# Side-chain changes in a nanobody against a VapC toxin

Target, a bacterial VapC family toxin of a type II toxin-antitoxin system: MCEAKAQLSALIELLLWWLDDNPALSRAARELIAQPENTIFVSAATMWEIWLKASLGKLRLPAGFEPQLAAAGFESLPVSAAHARHIERLPWLHRDPFDRMLIAQAAVSGLTLLSANSALGAYGRMVHAV

Starting nanobody (VHH): QVQLQESGGGLVQAGGSLRLSCTVSGRILSFSAMGWFRQAAGKGREFVAAMRWGSGYTYHTDSVKGRFTISKDSAKNTMYLQMNSLKPEDTAVYYCAHGPSFYKARLEERYDNWGQGTQVTVSS

The two are predicted to dock like this:
Amino acid sequence: MCEAKAQLSALIELLLWWLDDNPALSRAARELIAQPENTIFVSAATMWEIWLKASLGKLRLPAGFEPQLAAAGFESLPVSAAHARHIERLPWLHRDPFDRMLIAQAAVSGLTLLSANSALGAYGRMVHAV
Amino acid sequence: QVQLQESGGGLVQAGGSLRLSCTVSGRILSFSAMGWFRQAAGKGREFVAAMRWGSGYTYHTDSVKGRFTISKDSAKNTMYLQMNSLKPEDTAVYYCAHGPSFYKARLEERYDNWGQGTQVTVSS
């Protein structure tokens, strides 16, 4: 059986909801993240968006966010030139640059992007709306 | 660091029930995993069940699903394993364990603190 591989959230909601044990995280998403055969990746692009929004005062992080993230044990997913190159090939179905990077990474890396935003499903099979 | 002590093991006839306790010294964070593992004589240690401490979300291995229930008493800092409909195949040393996160909590390498174990013997 092949190990299923998934990238967390086009926005940062799924990651923060998992770390906070937030009831907004759907049962389906919680089960996918908790499934022992799944490997969950967190993109450097997601980390960039988090710290950018925090620096602008547009995101309040839960207490203990950084130690919790470190303890979670998710895999890091760096941004590569191949990921960046692929952005140009994505259709313009929406405009958020962080979402577009996550979709490109999923496509290039053979990952499934888990997203609370169902509209991103229009990009194709690499996006799983939860 | 947490320290763990199991209790409640013993000898029981097939079909019987037993409740194991795991008393924890130290603070258990809400996102931490608390787990039960077991090791039969001559075999490797295998996953039984785990709980995400804060929410109480649980996961059980298939062979015990429906027969074993993991639970907690937060005020007593204690985790339990209720074992019903016991079979001789459940005979093992049972360990409780604590890990920093519920992600992949069935894997024993995710746990960094372990109890000493308590023997459960199920006679036919």

The site spans target helices carrying W18, R30 to A34 and Q68 to A72, a strand carrying T39 and I40, and neighboring loops. In the starting binder, CDR1 lies against target Q68, CDR2 meets W18, D21 and R30, and CDR3 covers the stretches from A34 to I40 and A71 to F74. Residues are numbered sequentially along each chain, not by an antibody scheme.

All structures and binding outcomes described here come from computation, and none has been measured. Each design is made from and compared with the template, the best sequence so far, which is initially the starting nanobody.

## L107N

L107N in CDR3 is predicted to be neutral, and the template stays as it is. The leucine has no stable contact with the target, and the asparagine only grazes target P36, so there is probably little to gain or lose in this pose.

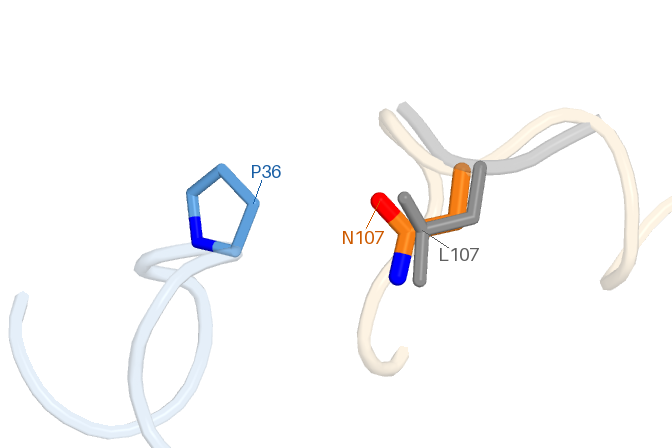
L107N beside target P36, with the old side chain in gray, the new one in orange and the target in blue. Throughout, dashed lines are the polar contacts of just the one model drawn; the text counts only contacts that most of the models share.

## K104N

With K104N in CDR3, predicted affinity is lower, and the change is dropped. The lysine hydrogen-bonds to T39 on the target strand. Asparagine may be too short to reach it, but this design has no reliably modelled pose in which to check.

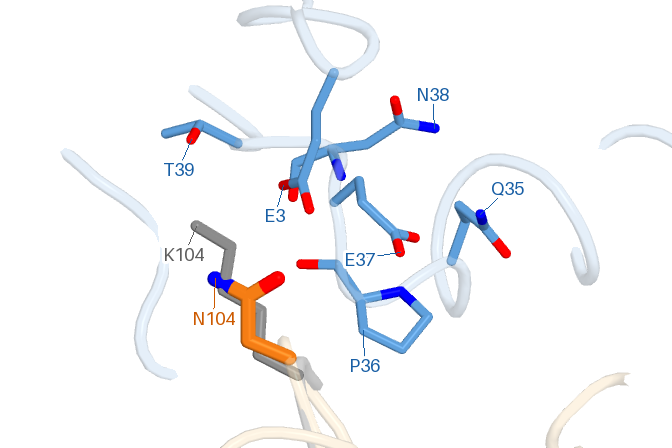
K104N with target Q35, P36, E37, N38 and T39.

## R52Y

R52Y in CDR2 is predicted to be deleterious and is not kept. The arginine packs against target D21, forms a salt bridge with it and hydrogen-bonds to the backbone of target W18. The new pose is uncertain, but an uncharged tyrosine cannot replace the salt bridge, a plausible source of the loss.

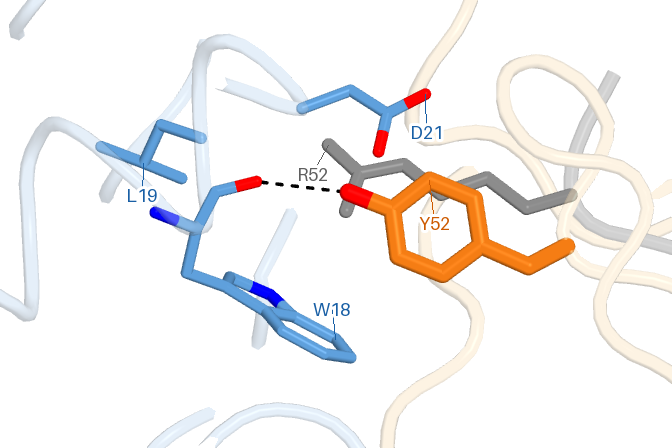
R52Y with target W18, L19 and D21.

## Y57R and R106W

Combining Y57R in CDR2 with R106W in CDR3 lowers predicted affinity, so neither is retained. In the template, Y57 rests against target R30, while R106 touches target P36 and forms a salt bridge with E37. An arginine at 57 could repel R30, and tryptophan removes the charge at 106. The complex is not modelled with confidence, however, and the loss cannot be assigned to either change.

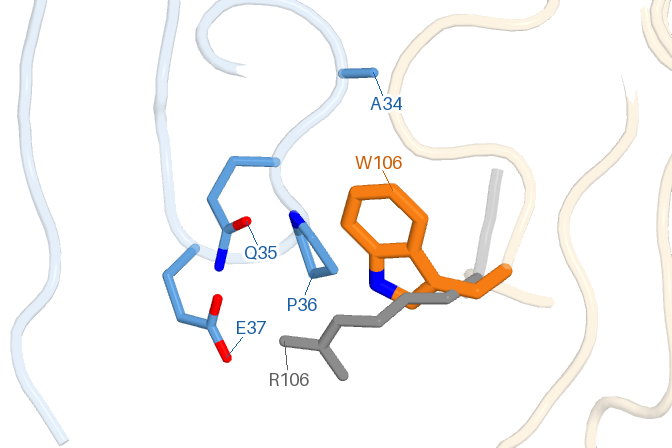
R106W with target A34, Q35, P36 and E37.

## Y103I

Predicted affinity is lower with Y103I in CDR3, and the template keeps its tyrosine. That residue lies against target I40, G73 and F74 and hydrogen-bonds to the I40 backbone. Isoleucine cannot be placed reliably, but the result suggests that hydrophobicity alone is insufficient here.

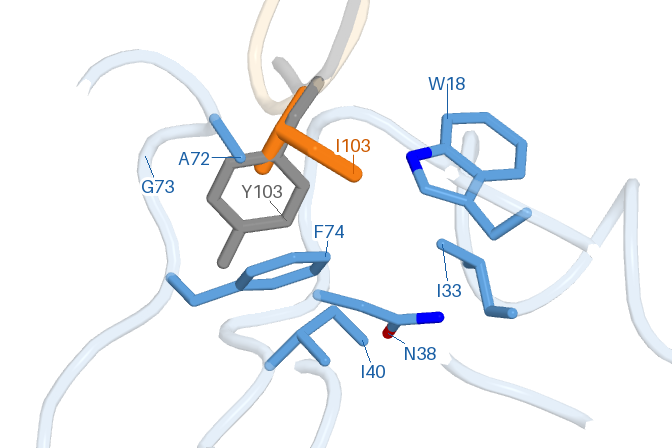
Y103I with target W18, I33, I40, G73 and F74.

## Y103S

Y103S is also predicted to be deleterious and is discarded. No dependable pose emerges. Serine has a hydroxyl, but is probably too short to reach the target I40 backbone or fill the space beside G73 and F74.

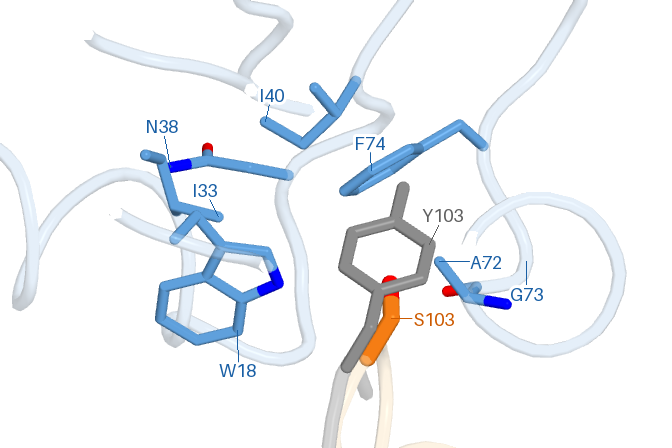
Y103S with target W18, I33, I40, G73 and F74.

## K104G

K104G gives lower predicted affinity, so the lysine stays. Glycine has no side chain to offer target T39 and may also loosen CDR3. Its contacts are unresolved, but this result and K104N both suggest a need for lysine's reach or charge.

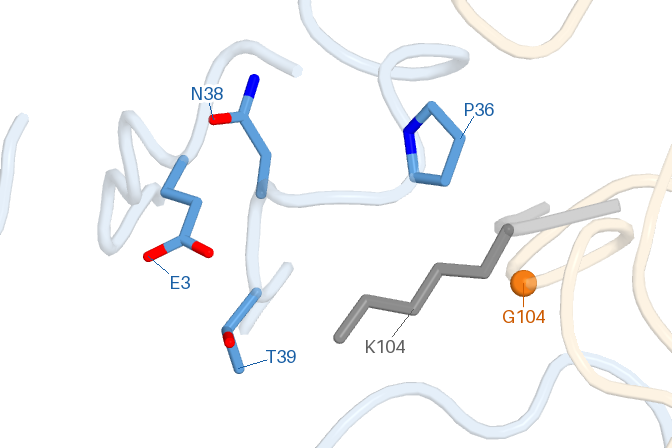
K104G with target E3, P36, N38 and T39.

## R52G

R52G is predicted to be deleterious, leaving the template unchanged. It removes the side chain that links target D21 and the W18 backbone, and the resulting pose is uncertain. Since both a large and a minimal replacement fare worse, arginine's chemistry probably matters more than its bulk.

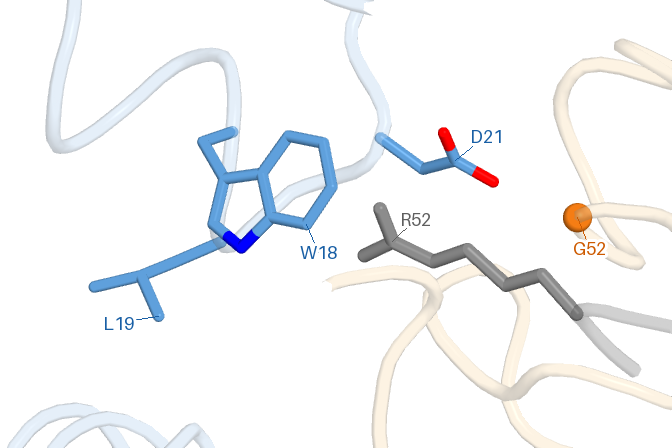
R52G with target W18, L19 and D21.

## Y103V

For Y103V, predicted affinity is lower, and the change is rejected. Valine has neither a ring to lay against target G73 and F74 nor a hydroxyl for the I40 backbone. This is a likely explanation, although no trustworthy pose supports it.

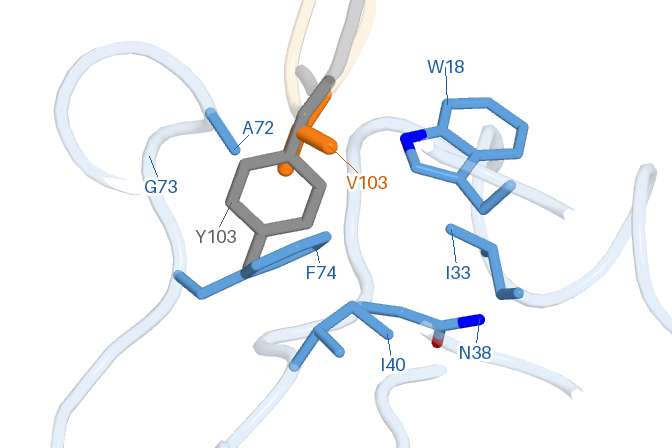
Y103V with target W18, I33, I40, G73 and F74.

## F31R

F31R in CDR1 is predicted to be deleterious and is not carried forward. The phenylalanine rests on Q68 in a target helix. A flexible, charged arginine may cover this surface less well than a flat nonpolar ring, though its placement remains unclear.

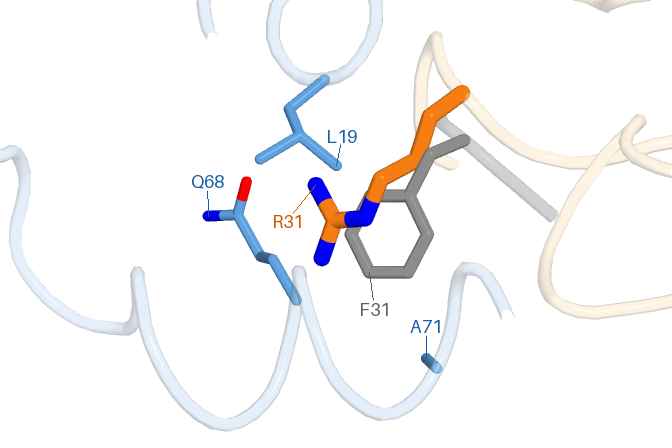
F31R with target L19, Q68 and A71.

## F102P

With F102P in CDR3, predicted affinity is higher, and this design becomes the template. The phenylalanine contacts target A34, whereas the proline lies against target W18.

The surrounding interface also shifts. Binder Y59 now covers A34, binder K104 forms a backbone-to-backbone hydrogen bond with target I33, and binder R106 gains a salt bridge with target E31. Binder R110 loses its hydrogen bond to the target A71 backbone. Proline restricts the backbone, so the benefit may come from loop shape as well as from contact with the tryptophan.

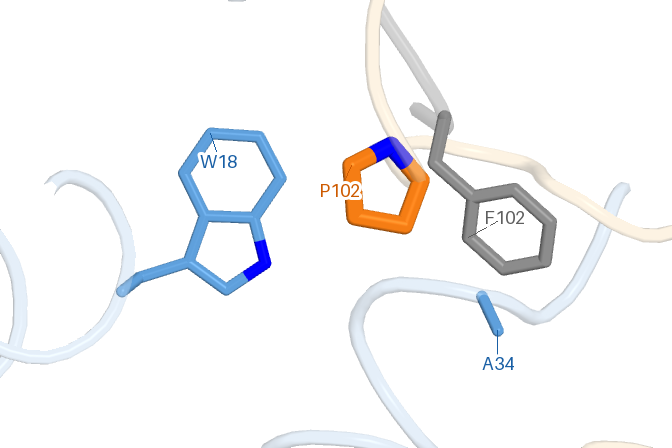
F102P with target W18 and A34.

## L107N and E108P

Together, L107N and E108P in CDR3 are predicted to be beneficial, and both enter the template. Binder residue 107 packs against target P36 before and after, and residue 108 has no persistent contact in either form, so the contacts do not explain the gain. Proline may stiffen the loop, but neither change can be credited alone, because the neutral result for L107N comes from a different template.

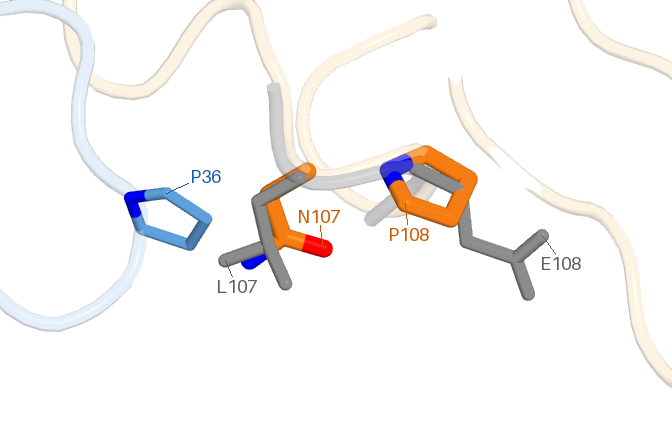
L107N and E108P with target P36.

## R106L

R106L raises predicted affinity and joins the template. The arginine forms a salt bridge with target E31 and touches P36. Leucine gives up the salt bridge but packs against both A34 and P36, and its backbone hydrogen-bonds to that of A34. Binder K104 also gains a hydrogen bond to the target P36 backbone. A close fit on this small nonpolar patch appears to be worth more than the charge pair.

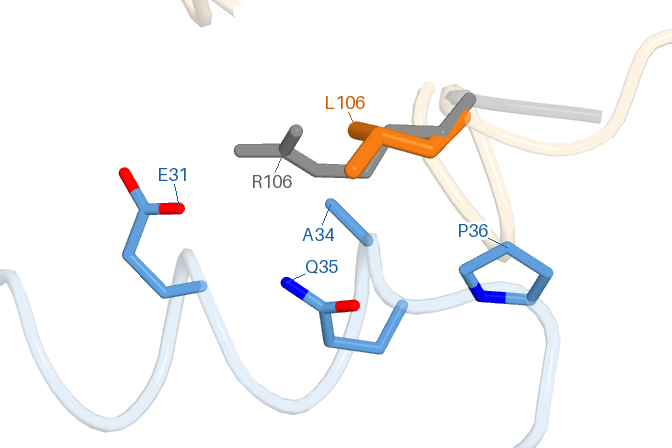
R106L with target E31, A34, Q35 and P36.

## Y103F

Predicted affinity is far lower with Y103F, and the tyrosine is retained. The ring still contacts target W18, I40, A72, G73 and F74, but the hydrogen bond to the I40 backbone and the packing against I33 disappear.

At target A72, binder F31 loses its packing and binder S101 its hydrogen bond. Binder R52 comes close to the like-charged target R30, while binder R110 regains its bond to the A71 backbone. Since the change removes only a hydroxyl, that group probably anchors the ring and helps position the wider interface.

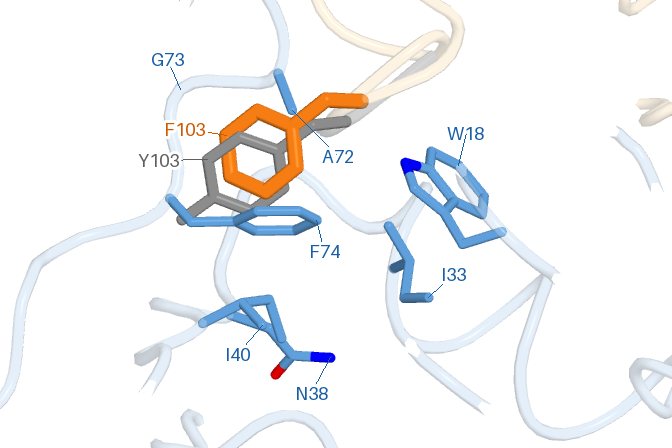
Y103F with target W18, I33, I40, A72, G73 and F74.

## R52H

R52H is predicted to be strongly deleterious and is not adopted. Histidine touches target D21 and hydrogen-bonds to it, but lacks arginine's salt bridge and its bonds to the backbone of target W18 and L19. Binder F31 and Y103 both lose contact with target A72, although binder S101 gains contact with W18. As with tyrosine and glycine, the likely deficit is a long, charged side chain that serves the acid and the backbone at once.

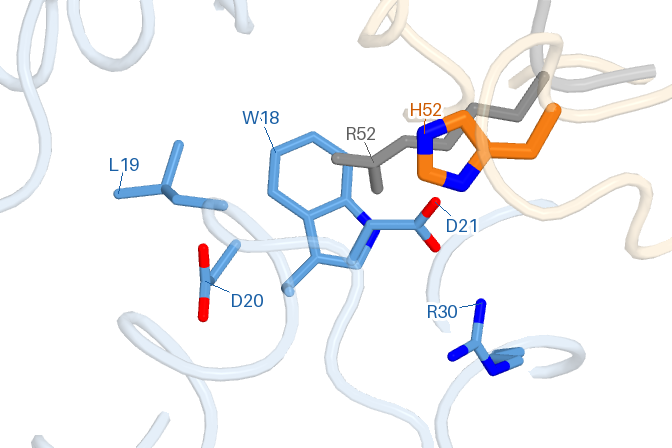
R52H with target W18, L19, D20, D21 and R30.

## L106I

L106I gives far lower predicted affinity, so the template keeps leucine. Isoleucine preserves the backbone bond to target A34 and the packing against A34 and P36, and adds contact with Q35. Binder K104, however, loses its hydrogen bond to the target N38 backbone. Branching closer to the main chain may disturb the loop, but these modest contact differences do not account well for so large a loss.

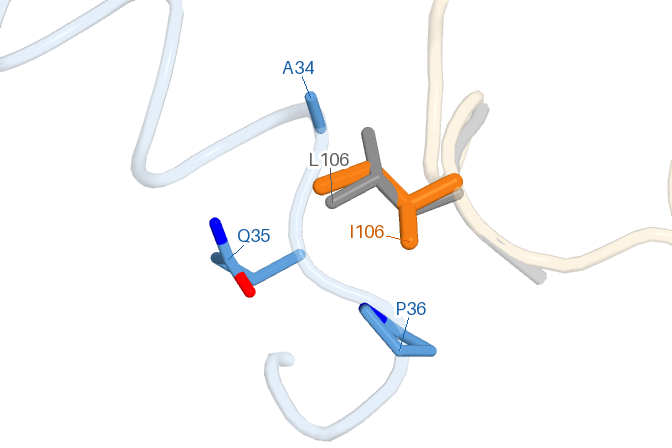
L106I with target A34, Q35 and P36.

## The design with F102P, R106L, L107N and E108P

The best design overall carries these four changes: QVQLQESGGGLVQAGGSLRLSCTVSGRILSFSAMGWFRQAAGKGREFVAAMRWGSGYTYHTDSVKGRFTISKDSAKNTMYLQMNSLKPEDTAVYYCAHGPSPYKALNPERYDNWGQGTQVTVSS

Its predicted affinity is far higher than that of the starting nanobody, and its interface is modelled with confidence. All the retained changes lie in CDR3.

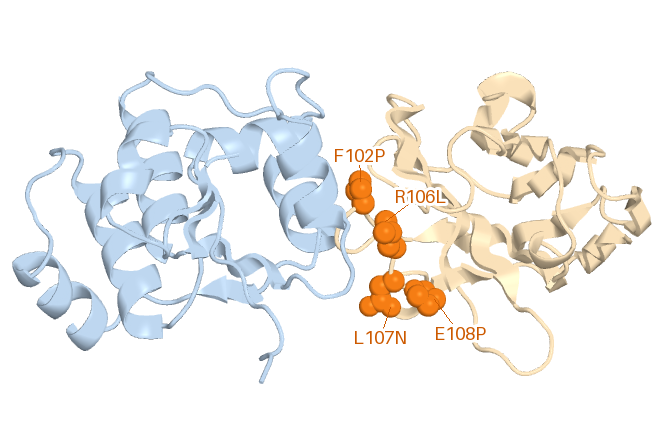
The whole complex, with the target in pale blue, the binder in pale orange and the side chains changed by F102P, R106L, L107N and E108P as orange spheres.

## What this target wants from a binder

The predictions favor a binder that hydrogen-bonds to the target's backbone while covering the nonpolar surface nearby. Binder position 103 calls for tyrosine, with its ring among target W18, I33, I40 and F74 and its hydroxyl available to the I40 backbone. Position 52 calls for arginine, which joins target D21 to the W18 and L19 backbone. Lysine is preferred at 104, beside target P36, N38 and T39, and phenylalanine is preferred to arginine at 31, against target W18, L19 and the Q68 helix.

Around these anchors, the predictions favor proline at 102 against target W18, leucine at 106 against A34 and P36, and binder N107 and P108 as a pair. They disfavor shortening the anchors, removing the charge at 52 or 104, and combining Y57R with R106W. Chemical similarity is no safeguard, since Y103F, R52H and L106I each carry a large predicted cost.